Scientist: The target is the sporulation transcriptional regulator SpoIIID from Clostridia: MYAYIEERVLSLAEYIIEHESTVRAAAREFGISKSTVHQDMQTRLRQLDPMLAKEVRAILNKNKEERHIRGGMATYRKYKGEDHI

The starting minibinder is: PSEIEKAIAEAEKKALKAVKIMFEEAKKIKSDEELDQFEDDSLEKLIAIMSAEFAKINGRLSPEEQLELWEKGDALLTDILKEFEKQIKEAQAQ

Computed backbone of the complex, before any changes:
């Protein structure tokens, strides 16, 4: 069993959750390819820790949604409004 | 050929077929941001294709064989993406 892969997968997952990171940002931080990050998060993490994999997927899906908003084709996110200002 | 080699070969066949379609779609994309998003979406689809092939044999593999399958799968995906990126760059060069 390759312990270094398990350590990388868990470290990537922790980084993504802590920083709400994109795949691109995580790949840059760890000095690895985006394909490696995708494989680790989509396949390897699910086998190691299914609950953590669910958390990471939620963050990555959220980042995709926000990216579409920046692309100018966005569904406008409604702000729920209990504002004090 | 082993079950692993057979699964890798079938995954490669299906992935390359998908890449041809993805390349034709990529040529229509002019925005760098839209192309980057398309590449990420394409990568997720390629991983899904490969995972579906690997799932056919995964339940019969030892833990060591599962790691071998993942390692070879990662190498395959890396090679496919290198070729895809190369083709896009060549298409953008005149």
């Amino acid at each position: 069993m390759y312990a270094y892969i398990e350590e990388r997968v868990l470290s990537l997952a922790e980084y993504i959750i802590e920083h709400e990171s994109t795949v691109r940002a995580a790949a840059r931080e760890f000095g690895i390819s985006k394909s490696t990050v995708h494989q680790d998060m989509q396949t390897r993490l699910r086998q190691l820790d299914p609950m953590l994999a669910k958390e990471v997927r939620a963050i990555l899906n959220k980042n995709k949604e926000e990216r579409h908003i920046r692309g100018g084709m966005a569904t406008y996110r409604k702000y729920k409004g209990e504002d004090h200002i | 050929p082993s079950e692993i080699e057979k699964a890798i070969a079938e995954a490669e066949k299906k992935a390359l077929k998908a890449v041809k379609i993805m390349f034709e779609e990529a040529k229509k994309i002019k925005s760098d941001e839209e192309l980057d998003q398309f590449e990420d979406d394409s990568l997720e689809k390629l991983i899904a294709i490969m995972s579906a092939e690997f799932a056919k044999i995964n339940g019969r593999l030892s833990p060591e064989e599962q790691l071998e399958l993942w390692e070879k799968g990662d190498a395959l995906l890396t090679d496919i993406l290198k070729e895809f990126e190369k083709q896009i760059k060549e298409a953008q060069a005149q």

Colleague: All structures and binding effects here are model predictions, and experiments might show otherwise.

Scientist: What does the binder swap L43K do?

Colleague: Predicted binding is reduced. L43, on helix 2, rests against the target's K34, S35 and H38, and the lysine variant has no reliable placement. Lysine probably spoils that packing and brings a positive charge too near K34.

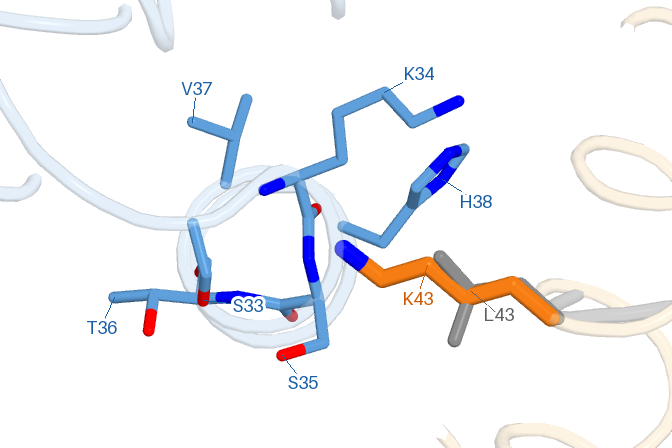
L43K is overlaid on the earlier pose near target K34, S35 and H38, with the old side chain gray, the new one orange and target residues blue. Throughout, dashed lines are the polar contacts of just the one model drawn; only those that persist from model to model count as bonds in the text.

Scientist: And D40P?

Colleague: It is disfavored by the calculation, so the starting sequence remains the working design. D40 forms salt bridges from helix 2 to the target's K34 and R67. With proline the pose is uncertain, plausibly because it removes the charge and disturbs the helix.

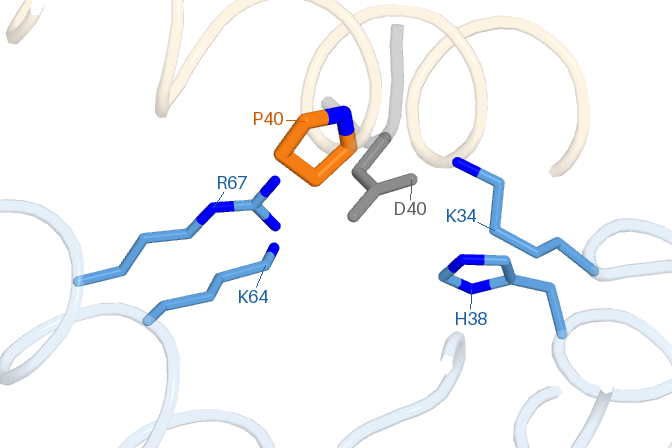
D40P is overlaid on the earlier pose near target K34, H38, K64 and R67.

Scientist: How does W70F fare?

Colleague: It is predicted to bind far more tightly and becomes the working design. W70, on helix 3, lies against the target's R44 and Q47; phenylalanine keeps these and adds M1. The binder shifts, so its D36 gains a backbone hydrogen bond with target K34, and its E39 packs and pairs with that same lysine. Binder I47 and L77 lose their packing against target Q39, and binder L67 leaves target Y2. The smaller ring may let the whole binder seat better.

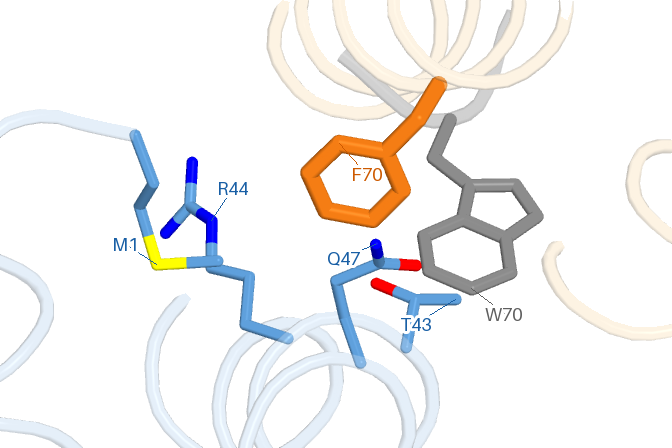
W70F is shown near target M1, R44 and Q47, with the old binder laid onto the new pose.

Scientist: What about D36L, F70I and D74S together?

Colleague: Predicted binding is much weaker, with no dependable pose. The swaps remove D36's charge beside target K34 and R67, the ring at 70, and the D74 carboxylate on helix 3, which pairs with target R44 and hydrogen-bonds to Q39. Any of these losses could matter.

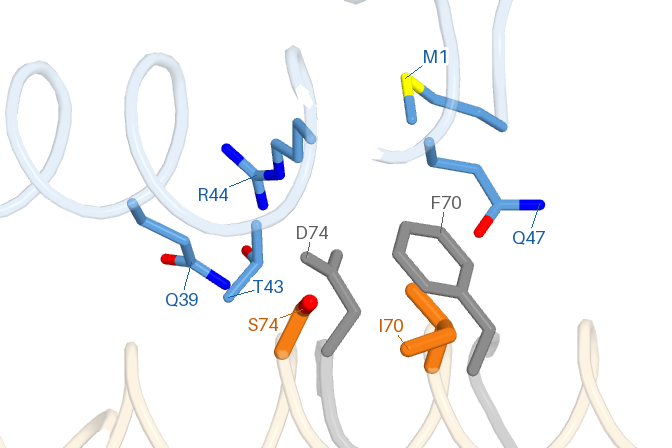
F70I and D74S are overlaid on the earlier pose near target M1, Q39, R44 and Q47.

Scientist: What happens with E39N?

Colleague: The calculation strongly disfavors it. E39 reaches from helix 2 to lie along target K34 and form a salt bridge. Asparagine is shorter and neutral, which may explain why the variant finds no convincing position on the target.

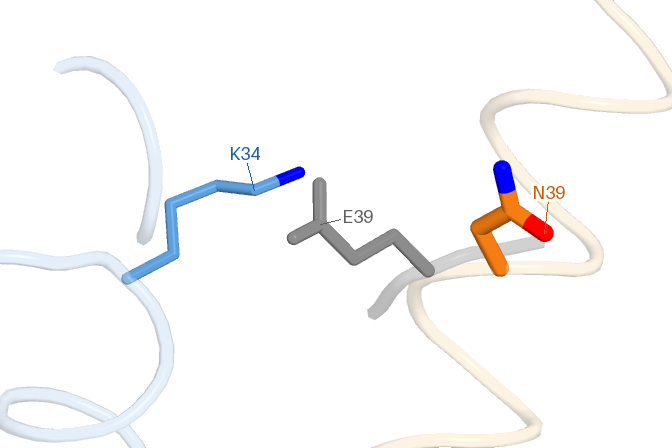
E39N is shown beside target K34.

Scientist: And D74W?

Colleague: Predicted binding is greatly reduced, and the pose is unresolved. Tryptophan cannot replace D74's salt bridge to target R44, and is probably too bulky for the polar spot where aspartate hydrogen-bonds to target Q39.

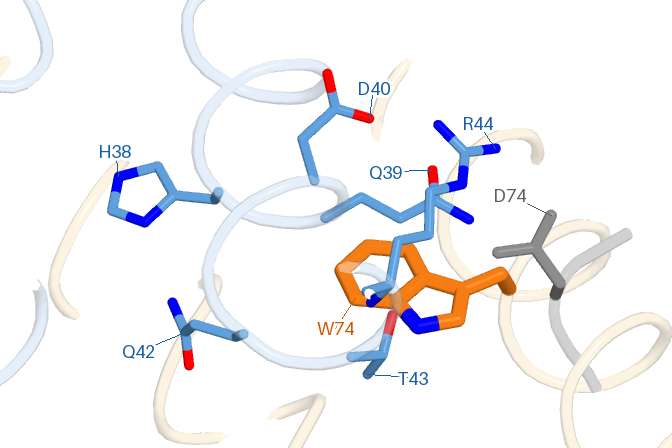
D74W is overlaid on the earlier pose near target Q39, T43 and R44.

Scientist: How does F70M compare?

Colleague: It underperforms badly in silico. Of phenylalanine's target partners, methionine keeps only R44. The binder moves, regaining packing against target Q39 and Y2 and adding a backbone hydrogen bond between its E44 and target Q42. However, the contacts with target K34 that arrived with phenylalanine disappear. A flexible chain seems a poor substitute for the flat ring.

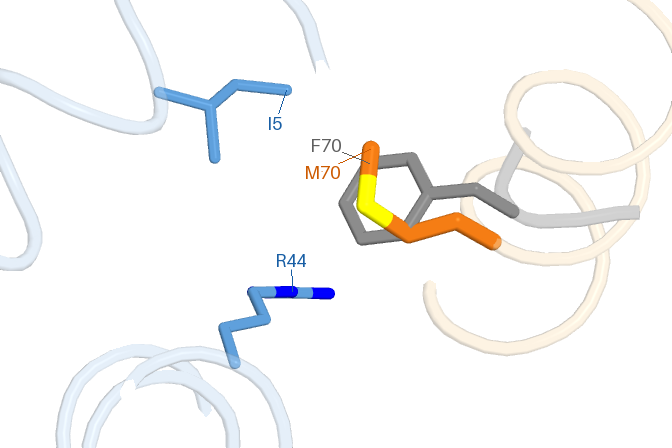
F70M is shown near target I5 and R44, with the old binder laid onto the new pose.

Scientist: And F70L?

Colleague: This variant is predicted to bind far more weakly. Leucine makes no lasting contact with the target, and the same contacts from binder D36 and E39 to target K34 are lost. Hydrophobicity alone appears insufficient: the site seems to suit an aromatic ring, preferably a compact one.

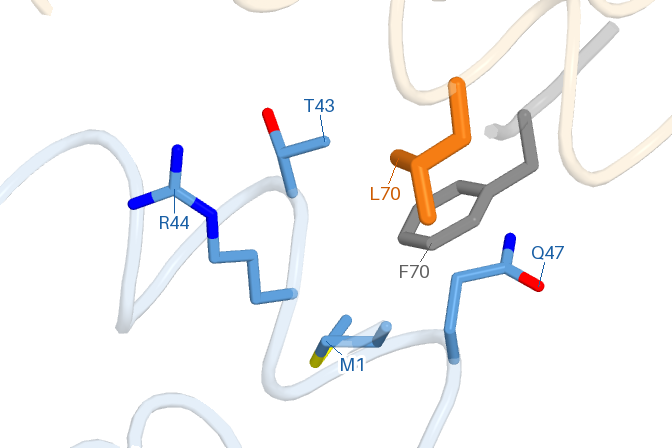
F70L is shown near target M1, T43, R44 and Q47.

Scientist: What comes of combining L43N, I47S and F70W?

Colleague: Predicted binding is weaker. On helix 2, N43 hydrogen-bonds to target S35 but leaves K34, while S47 keeps target Q42 but leaves H38. W70 gives up target M1. Elsewhere, binder L77 and L81 gain packing against target Q39, while binder E44 loses it against H38. Tryptophan already fared worse than phenylalanine, but each swap's share here is unknown.

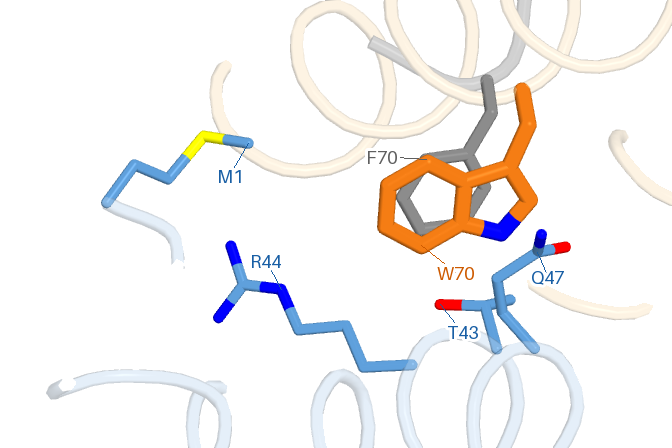
F70W is shown near target M1, T43, R44 and Q47.

Scientist: What about D36K, L77N and E85Q?

Colleague: They are heavily disfavored by the calculation, and no trustworthy pose emerges. D36K reverses a charge facing target K34 and R67, so repulsion is plausible. On helix 3, L77 only grazes target Q39 and T43, while E85 hydrogen-bonds to target S35; changing them may also contribute. The working design still carries only W70F.

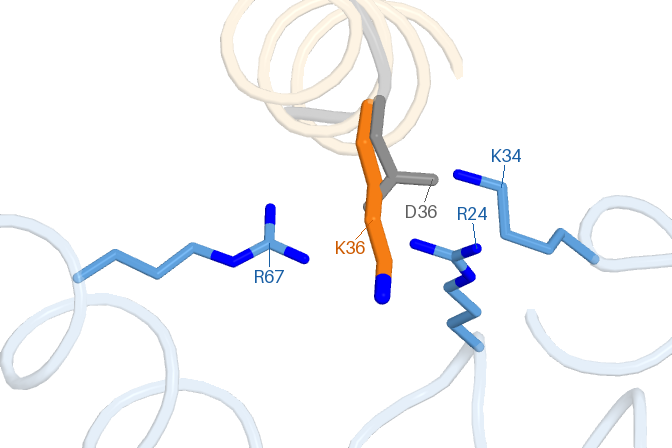
D36K is overlaid on the earlier pose near target R24, K34 and R67.

Scientist: What does S51E do?

Colleague: Predicted binding is improved, and the swap joins the working design. S51, on helix 2, hardly reaches target T43. The longer glutamate packs against it and forms a salt bridge with target R46, the likely source of the gain. Binder L77 also regains target Q39, although hydrogen bonds from binder Q37 to target R67 and from binder E85 to the target's S35 backbone are lost.

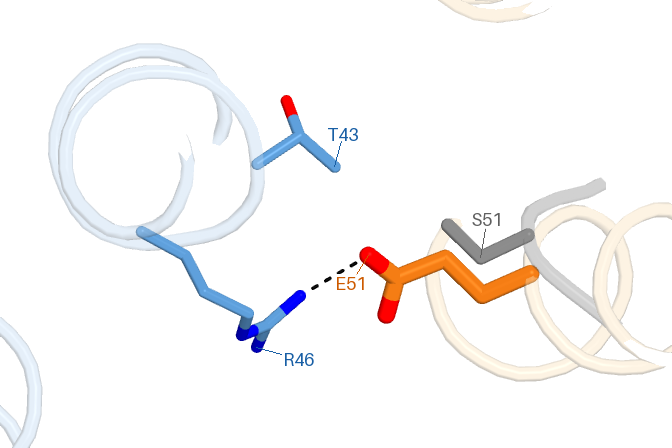
S51E is shown beside target T43 and R46.

Scientist: How do Q37H, D41P and E71I fare?

Colleague: Predicted binding is much weaker, and the binder's placement becomes uncertain. In the working design, Q37 touches target R67 and hydrogen-bonds to H68, D41 pairs with target K64, and E71 hydrogen-bonds to the backbone of target M1. Proline within helix 2 is a reasonable suspect, but this variant doesn't isolate it.

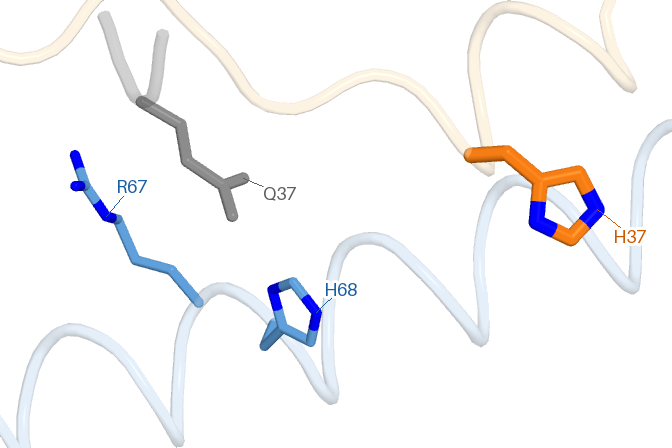
Q37H is overlaid on the earlier pose near target R67 and H68.

Scientist: And E34A?

Colleague: Predicted binding is essentially unchanged, and the swap isn't kept. Neither glutamate nor alanine at this helix 2 position holds a contact with the target, suggesting that an acid's value depends on having a partner within reach.

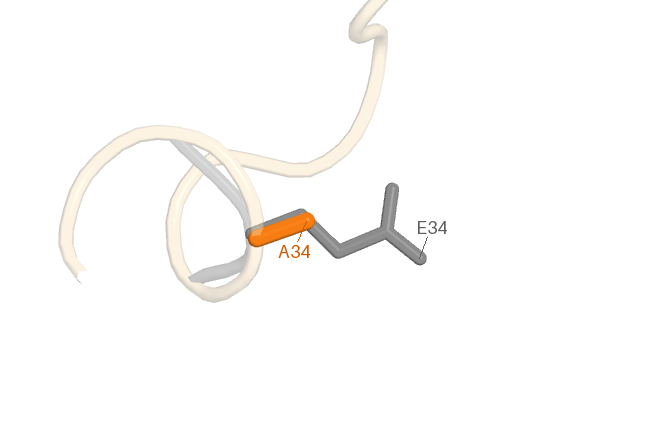
E34A is shown with no target residue close enough to draw.

Scientist: What about F23Y, Q37M and L77I?

Colleague: That variant outperforms the working design in silico and replaces it. M37 trades glutamine's hydrogen bond to target H68 for packing against it, and still lies along R67. Methionine may suit the flat faces of those side chains. I77 touches target Q39 as leucine did, and position 23, on helix 1, stays off the interface. No single swap can be given the credit.

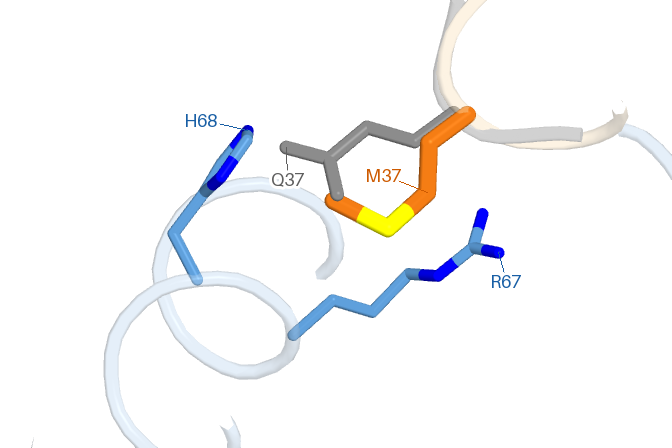
Q37M is shown beside target R67 and H68.

Scientist: What happens with D40S, L43R and I47H?

Colleague: Predicted binding is sharply reduced, leaving no credible pose. Serine lacks the charge that pairs D40 with target K34 and R67. The other swaps replace the hydrophobic side chains around target H38 with polar ones, and arginine, like lysine earlier, may be repelled by target K34. These effects can't be separated here.

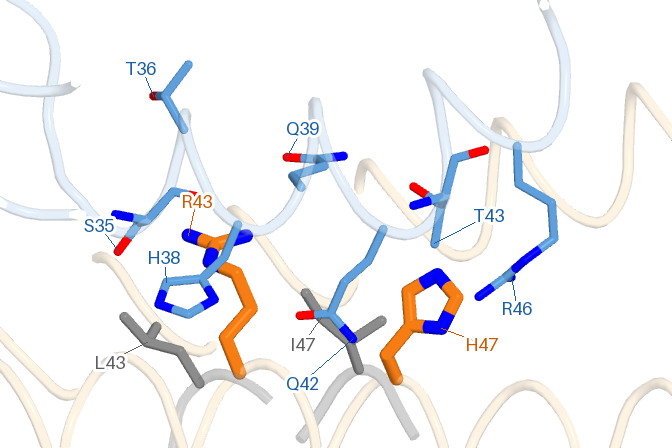
L43R and I47H are overlaid on the earlier pose near target S35, H38, Q39 and Q42.

Scientist: And K6R, E12R and M22F?

Colleague: Predicted binding stays about level, so none is carried forward. All sit on helix 1 and make no persistent target contact before or after, which probably explains the lack of effect.

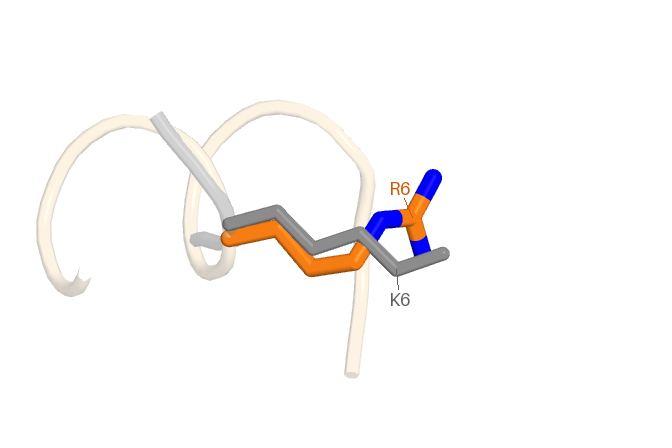
K6R is shown with no target residue near enough to draw.

Scientist: How about D41Y, E44Q and I47F?

Colleague: The variant underperforms in silico. Y41 touches target Y79, Q44 hydrogen-bonds to target Q42, and F47 adds target Q39 to its packing. But D41's salt bridge to target K64 is gone, as are E44's to R57 and K64. Binder D36, E39 and L43 also each lose some contact with target K34. The new interactions apparently don't make up for the old.

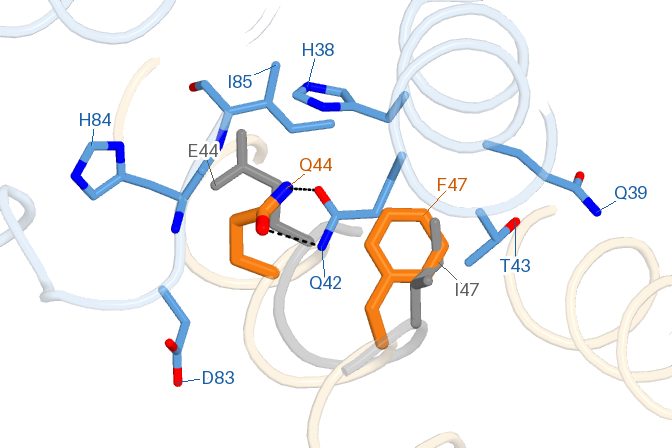
E44Q and I47F are shown near target H38, Q39, Q42 and T43.

Scientist: What does E85D do?

Colleague: Predicted binding is about the same, and E85 stays. Glutamate hydrogen-bonds to target S33 and S35 and packs against S35, whereas the shorter aspartate keeps only a hydrogen bond to S35. The extra reach seems to matter little.

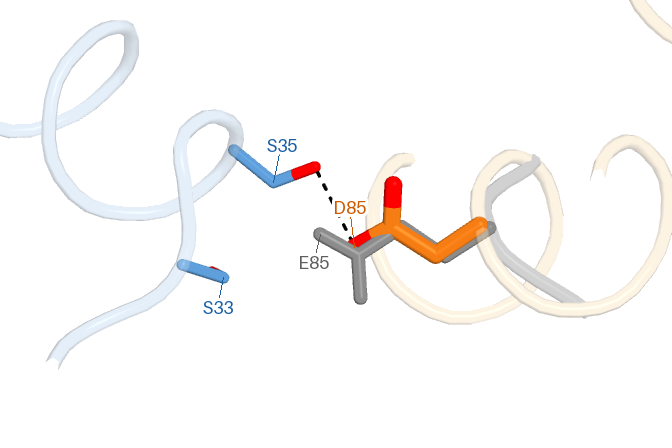
E85D is shown beside target S33 and S35.

Scientist: Which design comes out best overall?

Colleague: The one carrying F23Y, Q37M, S51E, W70F and L77I, which has a confidently modelled interface and is predicted to bind far more tightly than the start. Its sequence is: PSEIEKAIAEAEKKALKAVKIMYEEAKKIKSDEELDMFEDDSLEKLIAIMEAEFAKINGRLSPEEQLELFEKGDALITDILKEFEKQIKEAQAQ

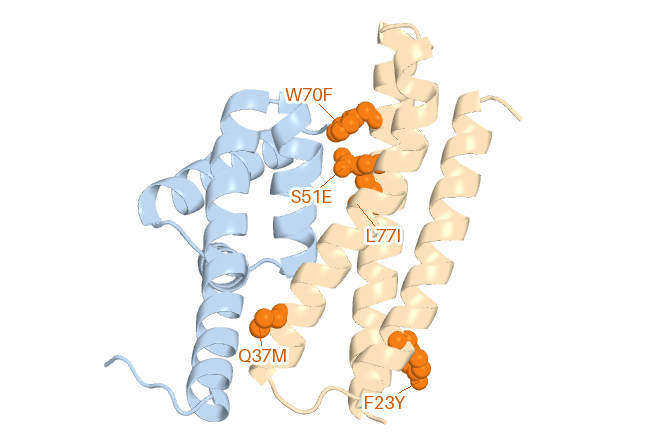
The final complex is shown with the target pale blue, the binder pale orange and the side chains that differ from the start as orange spheres.

Scientist: So what does this target want from a binder?

Colleague: The predictions favor acids along helix 2, placed to meet the target's basic residues: binder D36 and D40 at K34 and R67, E39 at K34, D41 at K64, E44 at R57 and K64, and E51 at R46. Among these they favor hydrophobic side chains, with binder L43 and I47 around target H38 and, less certainly, M37 against target R67 and H68.

On helix 3, they favor phenylalanine at 70, near target M1 and Q47, and a small acid at 74 for target Q39 and R44. Either acid serves at binder position 85, while position 34 and the helix 1 sites tried appear tolerant. They disfavor tryptophan or non-aromatic side chains at 70, tryptophan at 74, and variants that remove paired acids, put positive charge near target K34 or place proline in helix 2.